The target was a DUF222 domain-containing protein from Nocardia.

Target sequence: MALDITAELITSDITPEYARYFPTNQGGHWLLSWLPEIPLTREQAINGMVLDETLSDPHLTDTATAMELAAHRARTLGTTLAAVVIRLSIRILEREAPEPPTPIPPPMTPSQPPEPIPTP

Starting antibody Fv (chains H: and L:, each numbered sequentially, with target residues left unprefixed): VH: QVQLQESGPGLVKPSETLSLTCTVSGFSVSRANLSWIRQPPGKGLEWIGYINYIGRTYFHSPLKSRVTISVDTSKNQFSLKLSSVTAADTAVYYCAKRGGFTPNKPGPRNSFAYWGQGTLVTVSS VL: DIQMTQSPSSLSASVGDRVTITCRASENVGFDFAWYQQKQGKAPKLLLYAIDFSVDGVPSRFSGSGSGTDYTLTISSLQPEDFATYFCQHSRNPPWTFGQGTKLEIK

The two are predicted to dock like this:
Amino acid sequence: MALDITAELITSDITPEYARYFPTNQGGHWLLSWLPEIPLTREQAINGMVLDETLSDPHLTDTATAMELAAHRARTLGTTLAAVVIRLSIRILEREAPEPPTPIPPPMTPSQPPEPIPTP
Amino acid sequence: QVQLQESGPGLVKPSETLSLTCTVSGFSVSRANLSWIRQPPGKGLEWIGYINYIGRTYFHSPLKSRVTISVDTSKNQFSLKLSSVTAADTAVYYCAKRGGFTPNKPGPRNSFAYWGQGTLVTVSS
Amino acid sequence: DIQMTQSPSSLSASVGDRVTITCRASENVGFDFAWYQQKQGKAPKLLLYAIDFSVDGVPSRFSGSGSGTDYTLTISSLQPEDFATYFCQHSRNPPWTFGQGTKLEIK
Repeated sequence: MALDITAELITSDITPEYARYFPTNQGGHWLLSWLPEIPLTREQAINGMVLDETLSDPHLTDTATAMELAAHRARTLGTTLAAVVIRLSIRILEREAPEPPTPIPPPMTPSQPPEPIPTP
Repeated sequence: QVQLQESGPGLVKPSETLSLTCTVSGFSVSRANLSWIRQPPGKGLEWIGYINYIGRTYFHSPLKSRVTISVDTSKNQFSLKLSSVTAADTAVYYCAKRGGFTPNKPGPRNSFAYWGQGTLVTVSS
Repeated sequence: DIQMTQSPSSLSASVGDRVTITCRASENVGFDFAWYQQKQGKAPKLLLYAIDFSVDGVPSRFSGSGSGTDYTLTISSLQPEDFATYFCQHSRNPPWTFGQGTKLEIK
């Protein structure tokens, strides 16, 4: 999972949430698609996007370390992890089901190279 | 390619149950958030409700007590039942799906990219 | 429930005109906002989502703008195929409501 960060848009390769830049006479601000009410700095918008990716990945949400970092990122946005979880879980449940994992190739013998796995 | 098509009776008697089926292709009903939307003749669009990929439903409040949405995964179909119908339920009924996720592109959160052709259901004695 | 109010309800215009349709939400809907086109006897067709992102195949003369509660669809140079009814829609929280529609007619 990774963010694509440009001057005007931050997007994700795993979730449909994004952040957009809005210029103003005083230099502008960022807004998150899931938290559009709060004007943010670029760093705060990045933190909000990382929060969404973290909470969208069930493997990460099982670790105490990931959840402690998520709580810290929520505080940088001026909110709590509990409030973020409530807001994002509704949005996550309205997404399509996650892509099933690519099948693992069978174990190889030492003398045979693996075959390429077709991409979907 | 994603396709949706509504089917069901075009005429329903008052007080009976309106029952429609949406047959889909190009995706599995078990993986998507799927909606029913209706439009009375000459009027606007009314979202009826959805079923999401884990089977949770949400319905527009005035209709909630009369609406059931369900899925048949083996036929790749989802269905609408609306009980106790009156003339006010006469409408074109659509099934609809939002656009899929594209990596590194803003998502169309519950914006309906795919619609069936619609089926008119008339409630009349 | 969030109400969506479109203005005007109907509009007469000529080919080549610049047309503006507005939509007001009763609450902040942020980027959870879309525009649809519906021609007589057809299903609605999604034009723009997330305020101003175009569906593939939508002509560049269609543009969206707005934020919070006030949103605008603009057609920069009206073509004969653009005569239709236009709907706004929010997707902030269920129920996902539509505006009442704006019928765009040839003058």

All structures were generated by a model, and all binding effects were predicted from them rather than measured.

Step 1 made L:Asp32Thr in CDR-L1, which was predicted to impair binding severely. The aspartate had formed a salt bridge with Arg91, on a target helix. Neutral threonine could not supply that charge, and the variant could not be placed reliably on the target. This suggested that the ion pair was an important anchor.

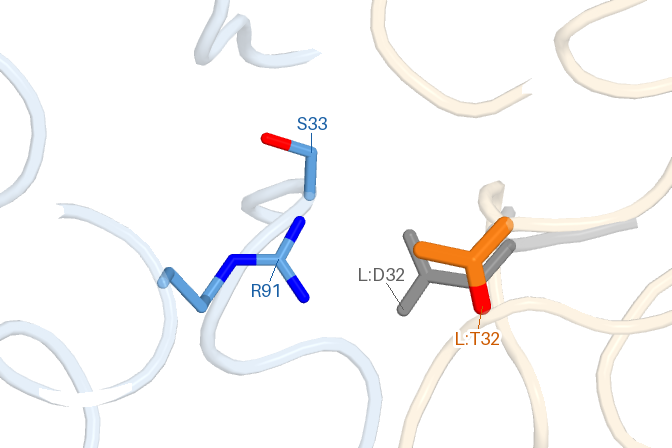
L:Asp32Thr overlaid on the parent's pose near Ser33 and Arg91, with the old side chain gray, the new one orange and target residues blue. The close-ups each come from a single predicted structure, whose polar contacts are dashed; some don't hold up in repeat predictions, and the text doesn't count them.

Step 2 paired H:Asn33Val in CDR-H1 with H:Asn52Asp in CDR-H2 and came out far behind in the prediction. Valine packed against Glu94, which the asparagine had only grazed, while position H:52 stayed at the fringe of Leu93. H:Asn104 gained hydrogen bonds to Thr11 and Asp13, but H:Tyr50 lost its bond to Glu94. That carboxylate may have suffered from exchanging a polar partner for a nonpolar one, although neither substitution was tested alone.

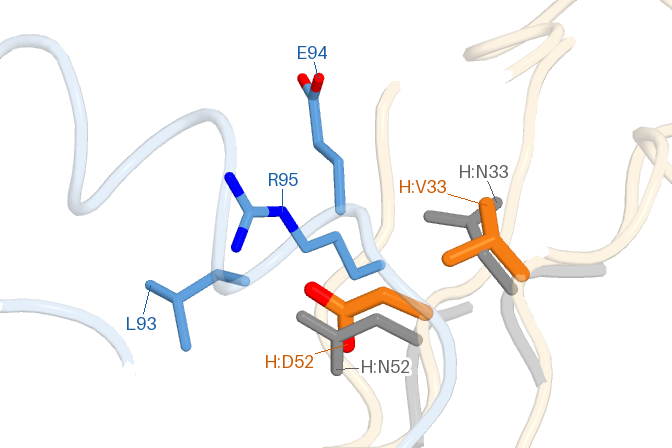
H:Asn33Val and H:Asn52Asp beside target Leu93, Glu94 and Arg95.

In step 3, H:Arg98Gln in CDR-H3 was computed to be favorable, and the variant replaced the starting design as the parent. Arginine had hydrogen-bonded to the Glu94 backbone and lain against Arg95; glutamine rested on Glu96 instead. H:Asn33 gained hydrogen bonds with Glu94 and Glu96, while H:Arg31 lost one to Ala97. Removing a long, positive side chain from beside Arg95 plausibly let this target loop settle against CDR-H1.

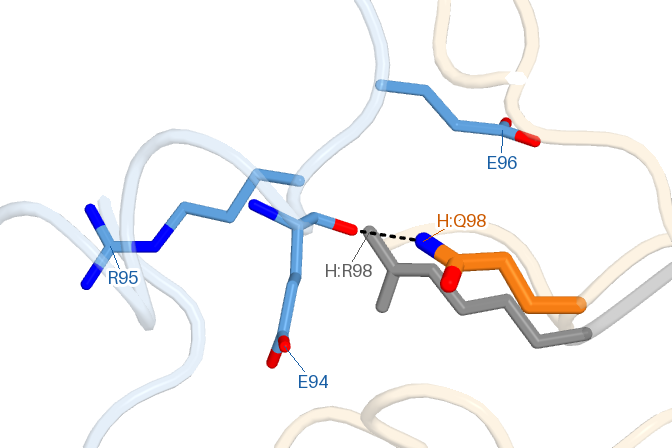
H:Arg98Gln with target Glu94, Arg95 and Glu96.

Step 4 combined H:Asn33Asp with L:Asp52Leu in CDR-L2 and was predicted to be strongly deleterious. No dependable binding mode emerged. In the parent, H:Asn33 bonded to the Glu94 backbone and L:Asp52 paired with Arg20. An aspartate side chain could not donate that hydrogen bond and would bring negative charge near Glu96, while leucine could not form a salt bridge. Either change might have been responsible.

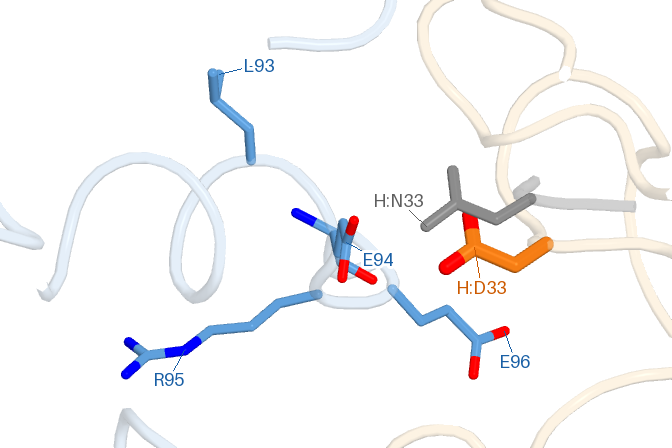
H:Asn33Asp and the target stretch from Leu93 to Glu96.

Step 5 introduced H:Gln98Glu and H:Arg109Lys, both in CDR-H3. The pair was predicted to improve binding and was carried forward. Lysine kept arginine's salt bridge to Glu94 and its contact with the like-charged Arg91. The pose shifted, and H:Asn110 gained a hydrogen bond to the Glu94 backbone. The new glutamate sat near Glu96, ordinarily a repulsive arrangement, so the benefit may have come from the adjusted fit. It could not be assigned to either substitution.

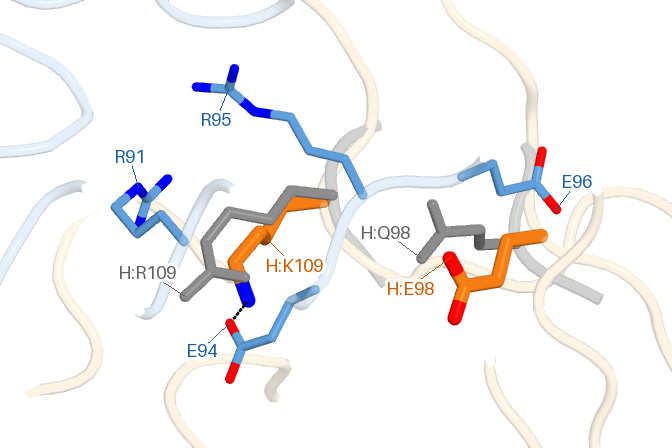
H:Arg109Lys and H:Gln98Glu among target Arg91, Glu94, Arg95 and Glu96.

With H:Asn104Gln in CDR-H3, the step 6 variant was expected to be a weaker binder. Asparagine had packed against Asp13 while its backbone bonded to Thr11 and Ser12 on a target strand. Glutamine only brushed Asp4, Leu9 and Thr11. Some contacts formed elsewhere, but H:Gly107 lost its backbone bond to Pro16. One extra methylene apparently disturbed how the loop lay along the target.

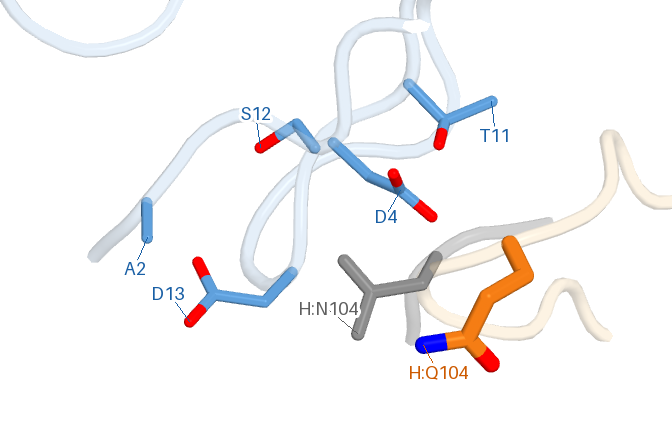
H:Asn104Gln near target Asp4, Thr11, Ser12 and Asp13.

Step 7, H:Phe101Ser in CDR-H3 with L:Phe53Gln in CDR-L2, was computed to be highly unfavorable. The heavy-chain ring had covered the target loop from Asp13 to Pro16, and the light-chain ring had leaned on Tyr18 and Arg20. With both replaced by smaller polar groups, the model found no convincing placement, probably because too much packing surface had gone.

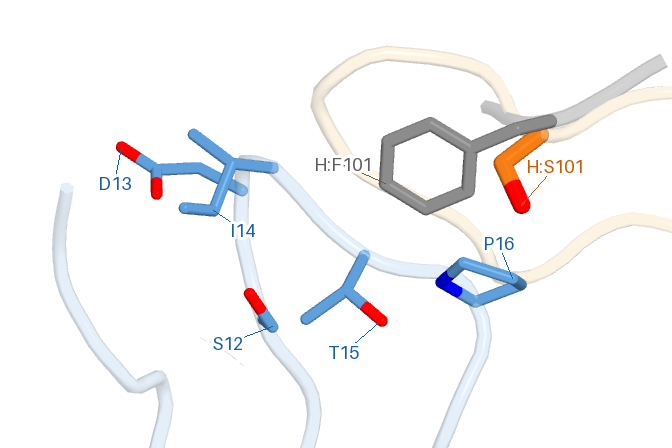
H:Phe101Ser overlaid on the parent's pose, with target Ser12 through Pro16.

In step 8, the adjacent CDR-H3 substitutions H:Gly100Leu and H:Phe101Gln were predicted to impair binding greatly. Leucine, like glycine, hardly reached Glu96, and glutamine retained only Pro16 from the phenylalanine's patch. The binder shifted, losing the backbone bonds from H:Asn104 to Thr11 and from H:Gly107 to Pro16. Loss of either the ring or glycine's flexibility could have unseated the loop.

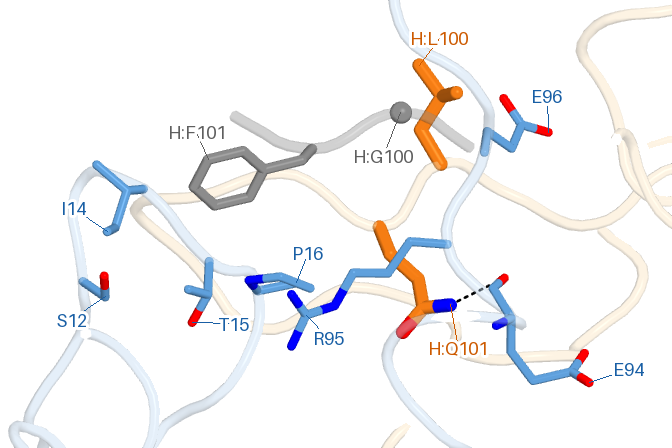
H:Phe101Gln and H:Gly100Leu with target Ile14 to Pro16 and Glu94 to Glu96.

Step 9 tried H:Tyr53Phe in CDR-H2 with L:Phe31Arg in CDR-L1, and the result was expected to be a much weaker binder. Its position on the target was uncertain. H:Tyr53 had lain along Arg95, Glu96 and Ala97, and L:Phe31 had occupied a largely hydrophobic patch of Tyr18, Phe22, Leu31, Leu32 and Ser33. Putting a charge there seemed the harsher change, though the missing tyrosine hydroxyl could also have mattered.

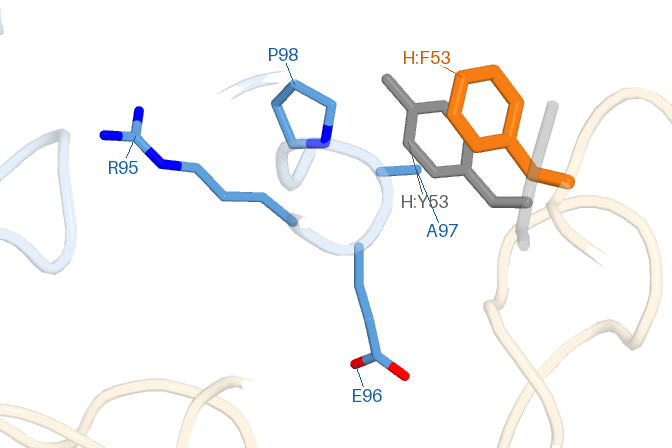
H:Tyr53Phe superposed on the parent's pose beside target Arg95 through Pro98.

Step 10 joined L:Asp32Ser to L:Phe53Leu and was predicted to be severely deleterious, with no trustworthy pose. Serine removed the charge that paired with Arg91, and leucine replaced the ring against Tyr18 and Arg20. In light of step 1, the lost salt bridge may have been enough, leaving the effect of leucine unresolved.

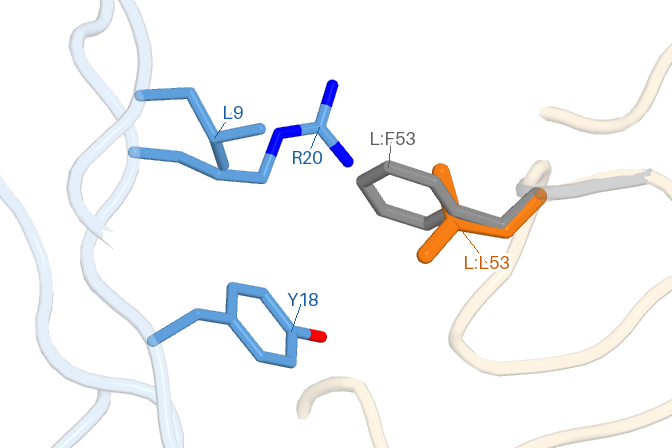
L:Phe53Leu overlaid on the parent's pose near target Leu9, Tyr18 and Arg20.

Step 11 made H:Tyr53Arg alone, which came out far behind the parent in the prediction. Arginine bonded to the backbones of Leu93 and Arg95, but kept only Glu96 among tyrosine's packing partners. Although H:Tyr50 regained its bond to Glu94, the salt bridges from H:Lys109 to Glu94 and from L:Asp32 to Arg91 both disappeared. The new hydrogen bonds appeared to be poor compensation for those ion pairs on the helix.

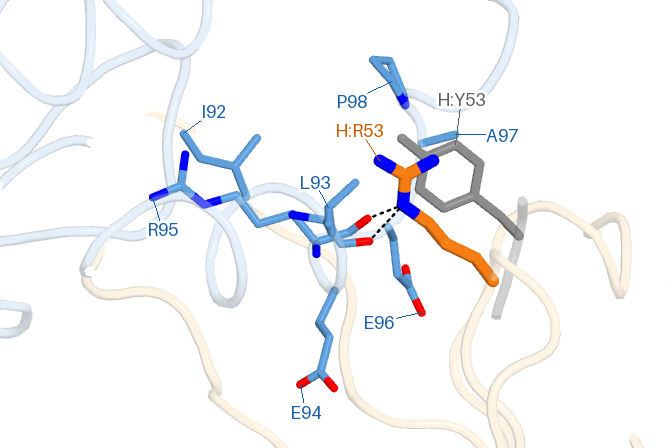
H:Tyr53Arg along target Ile92 through Pro98.

In step 12, H:Asn33Ser with H:Asn104Lys was computed to be very unfavorable. Serine merely skimmed Glu94, giving up asparagine's bonds to Glu94 and Glu96. Lysine reached Asp4 for a salt bridge but left Thr11, Ser12 and Asp13, and the nearby H:Pro103 and H:Pro106 lost packing. Two separate hydrogen-bonding sites were thus disrupted, which likely outweighed the added charge pair.

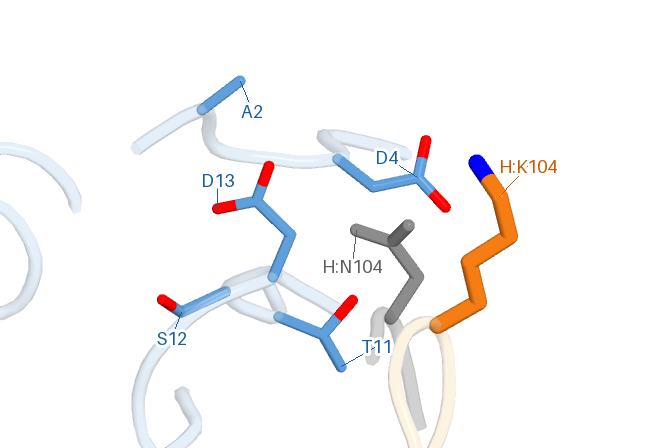
H:Asn104Lys with target Asp4, Thr11, Ser12 and Asp13.

Step 13 placed H:Ala32His in CDR-H1 and H:Gly100Trp in CDR-H3, and was predicted to impair binding. Both original residues had made only glancing contact with Glu96. Histidine now hydrogen-bonded to it, and tryptophan lay against Pro98, Glu99 and Pro100. However, the pose moved and H:Arg31 lost its hold on Ala97 and Pro98. The added bulk seemed to gain contacts at the expense of better ones.

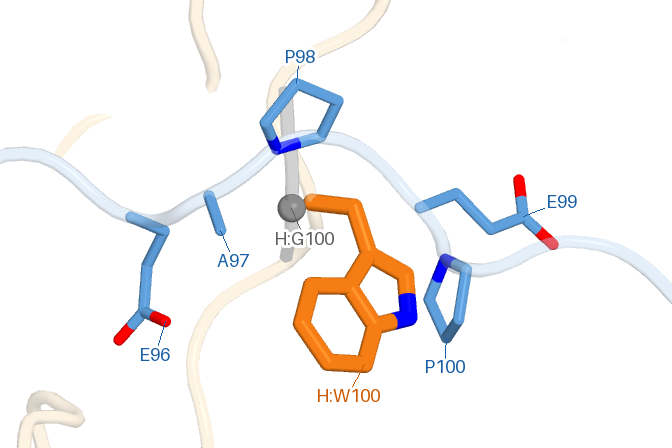
H:Gly100Trp near target Glu96 through Pro100, with the parent overlaid on the new pose.

Step 14 changed CDR-H3 by H:Glu98Ala and H:Gly107Thr, giving a variant expected to be a far weaker binder. Alanine removed the like-charge pairing with Glu96, while threonine touched Pro16 without glycine's backbone hydrogen bond. In the altered pose, H:Asn33 lost contact with Glu96 and L:Ala50 with Tyr18. A branched residue may not have suited the loop conformation that glycine allowed, but alanine's share was unknown.

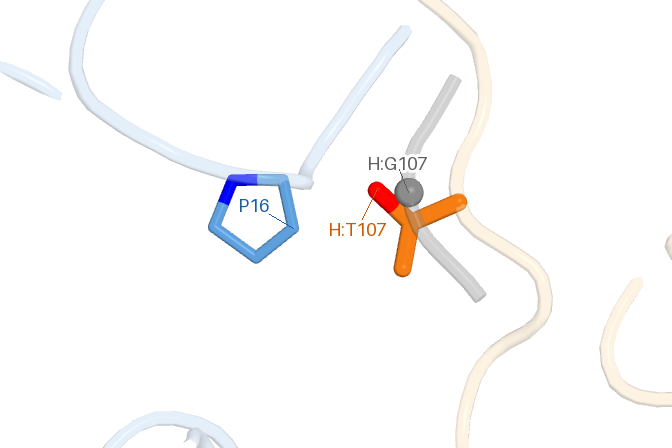
H:Gly107Thr next to target Pro16.

Step 15 brought together H:Thr102Val in CDR-H3 and L:Phe31Met. They were predicted to be beneficial, and the variant became the parent. Neither residue at H:102 made steady contact with the target. Methionine kept the phenylalanine's packing partners and also reached Arg20, while L:Arg92 regained contact with Pro36. A flexible nonpolar chain may have fitted the patch more closely, though an indirect effect of valine on its loop was also possible.

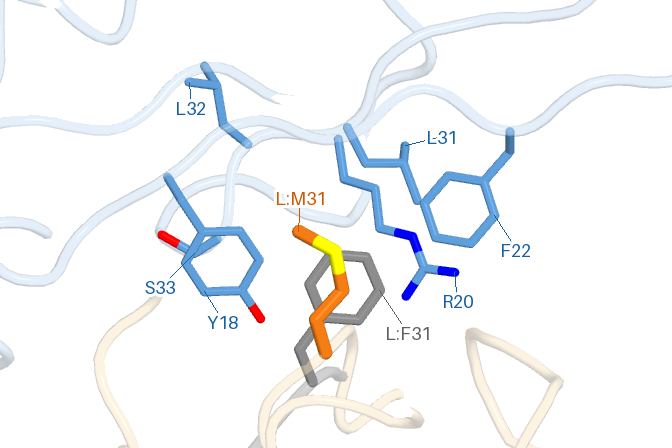
L:Phe31Met among target Tyr18, Arg20, Phe22, Leu31, Leu32 and Ser33.

In step 16, H:Tyr53Glu with L:Asp52Tyr was computed to be strongly unfavorable. Glutamate gave up the ring's packing along Arg95 to Ala97 and sat against Glu94, close to Glu96. The light-chain tyrosine still touched and hydrogen-bonded to Arg20, but without a salt bridge. The binder moved, and H:Asn33 lost its hydrogen bonds. Repulsion from the acidic segment and the missing ion pair could both have contributed.

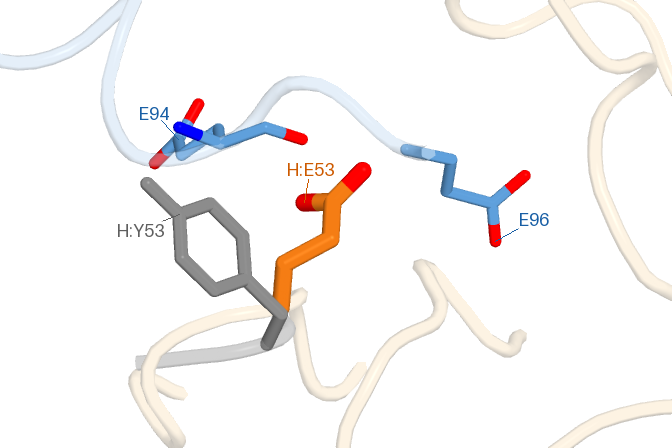
H:Tyr53Glu beside target Glu94 and Glu96, with the parent superposed on the new pose.

Step 17, H:Arg31Lys in CDR-H1 with H:Phe101Tyr, came out behind in the prediction. Tyrosine kept much of the ring packing and added hydrogen bonds to the backbones of Ser12, Ile14 and Thr15. Lysine, however, only grazed Glu96 and Ala97, whereas arginine had bonded to Ala97 and Pro98 and rested on Pro100. The bond from H:Gly107 to Pro16 also vanished. These losses presumably exceeded the gains, and tyrosine alone remained untested.

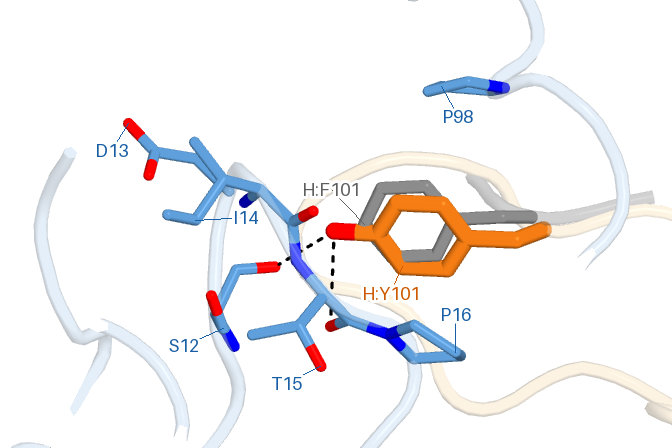
H:Phe101Tyr with target Ser12 through Pro16 and Pro98.

The best design overall was that of step 15, carrying H:Arg98Glu (by way of glutamine), H:Thr102Val, H:Arg109Lys and L:Phe31Met. It was expected to be a much stronger binder than the starting antibody, and its interface was modelled with confidence.

Final sequence: VH: QVQLQESGPGLVKPSETLSLTCTVSGFSVSRANLSWIRQPPGKGLEWIGYINYIGRTYFHSPLKSRVTISVDTSKNQFSLKLSSVTAADTAVYYCAKEGGFVPNKPGPKNSFAYWGQGTLVTVSS VL: DIQMTQSPSSLSASVGDRVTITCRASENVGMDFAWYQQKQGKAPKLLLYAIDFSVDGVPSRFSGSGSGTDYTLTISSLQPEDFATYFCQHSRNPPWTFGQGTKLEIK

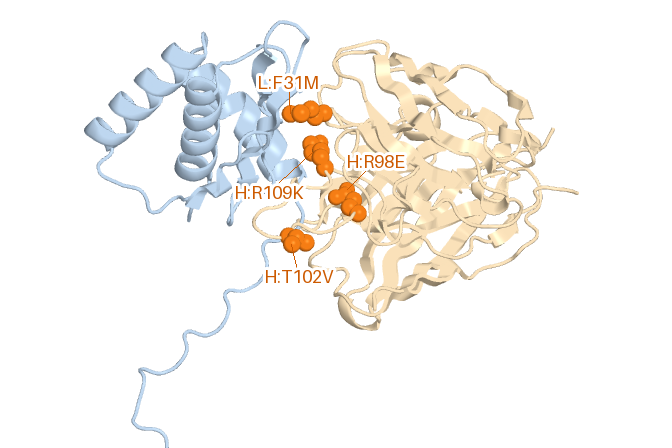
The whole final complex, with the target pale blue, the binder pale orange and side chains that differ from the start as orange spheres.

Taken together, the predictions favored complementary charges at specific sites: L:Asp32 against Arg91 had the most direct support, alongside L:Asp52 against Arg20 and a basic residue at H:109 against Glu94. For packing, they favored aromatic rings at H:101 on the Asp13 to Pro16 loop, at H:53 along Arg95 to Ala97 and possibly at L:53, plus a nonpolar side chain such as methionine at L:31 in the patch around Phe22. They also favored keeping the residues that bonded to the target backbone, namely H:Arg31, H:Asn33, H:Asn104 and H:Gly107, and having glutamine or glutamate rather than arginine at H:98.

Designs were predicted to fare worse when they neutralized the light-chain aspartates, put a charge at H:53 or L:31, removed the ring at H:101, lengthened H:104 or enlarged the CDR-H3 glycines at H:100 and H:107, although much of that evidence came from paired substitutions. New contacts generally did not pay when they displaced the existing salt bridges and backbone hydrogen bonds.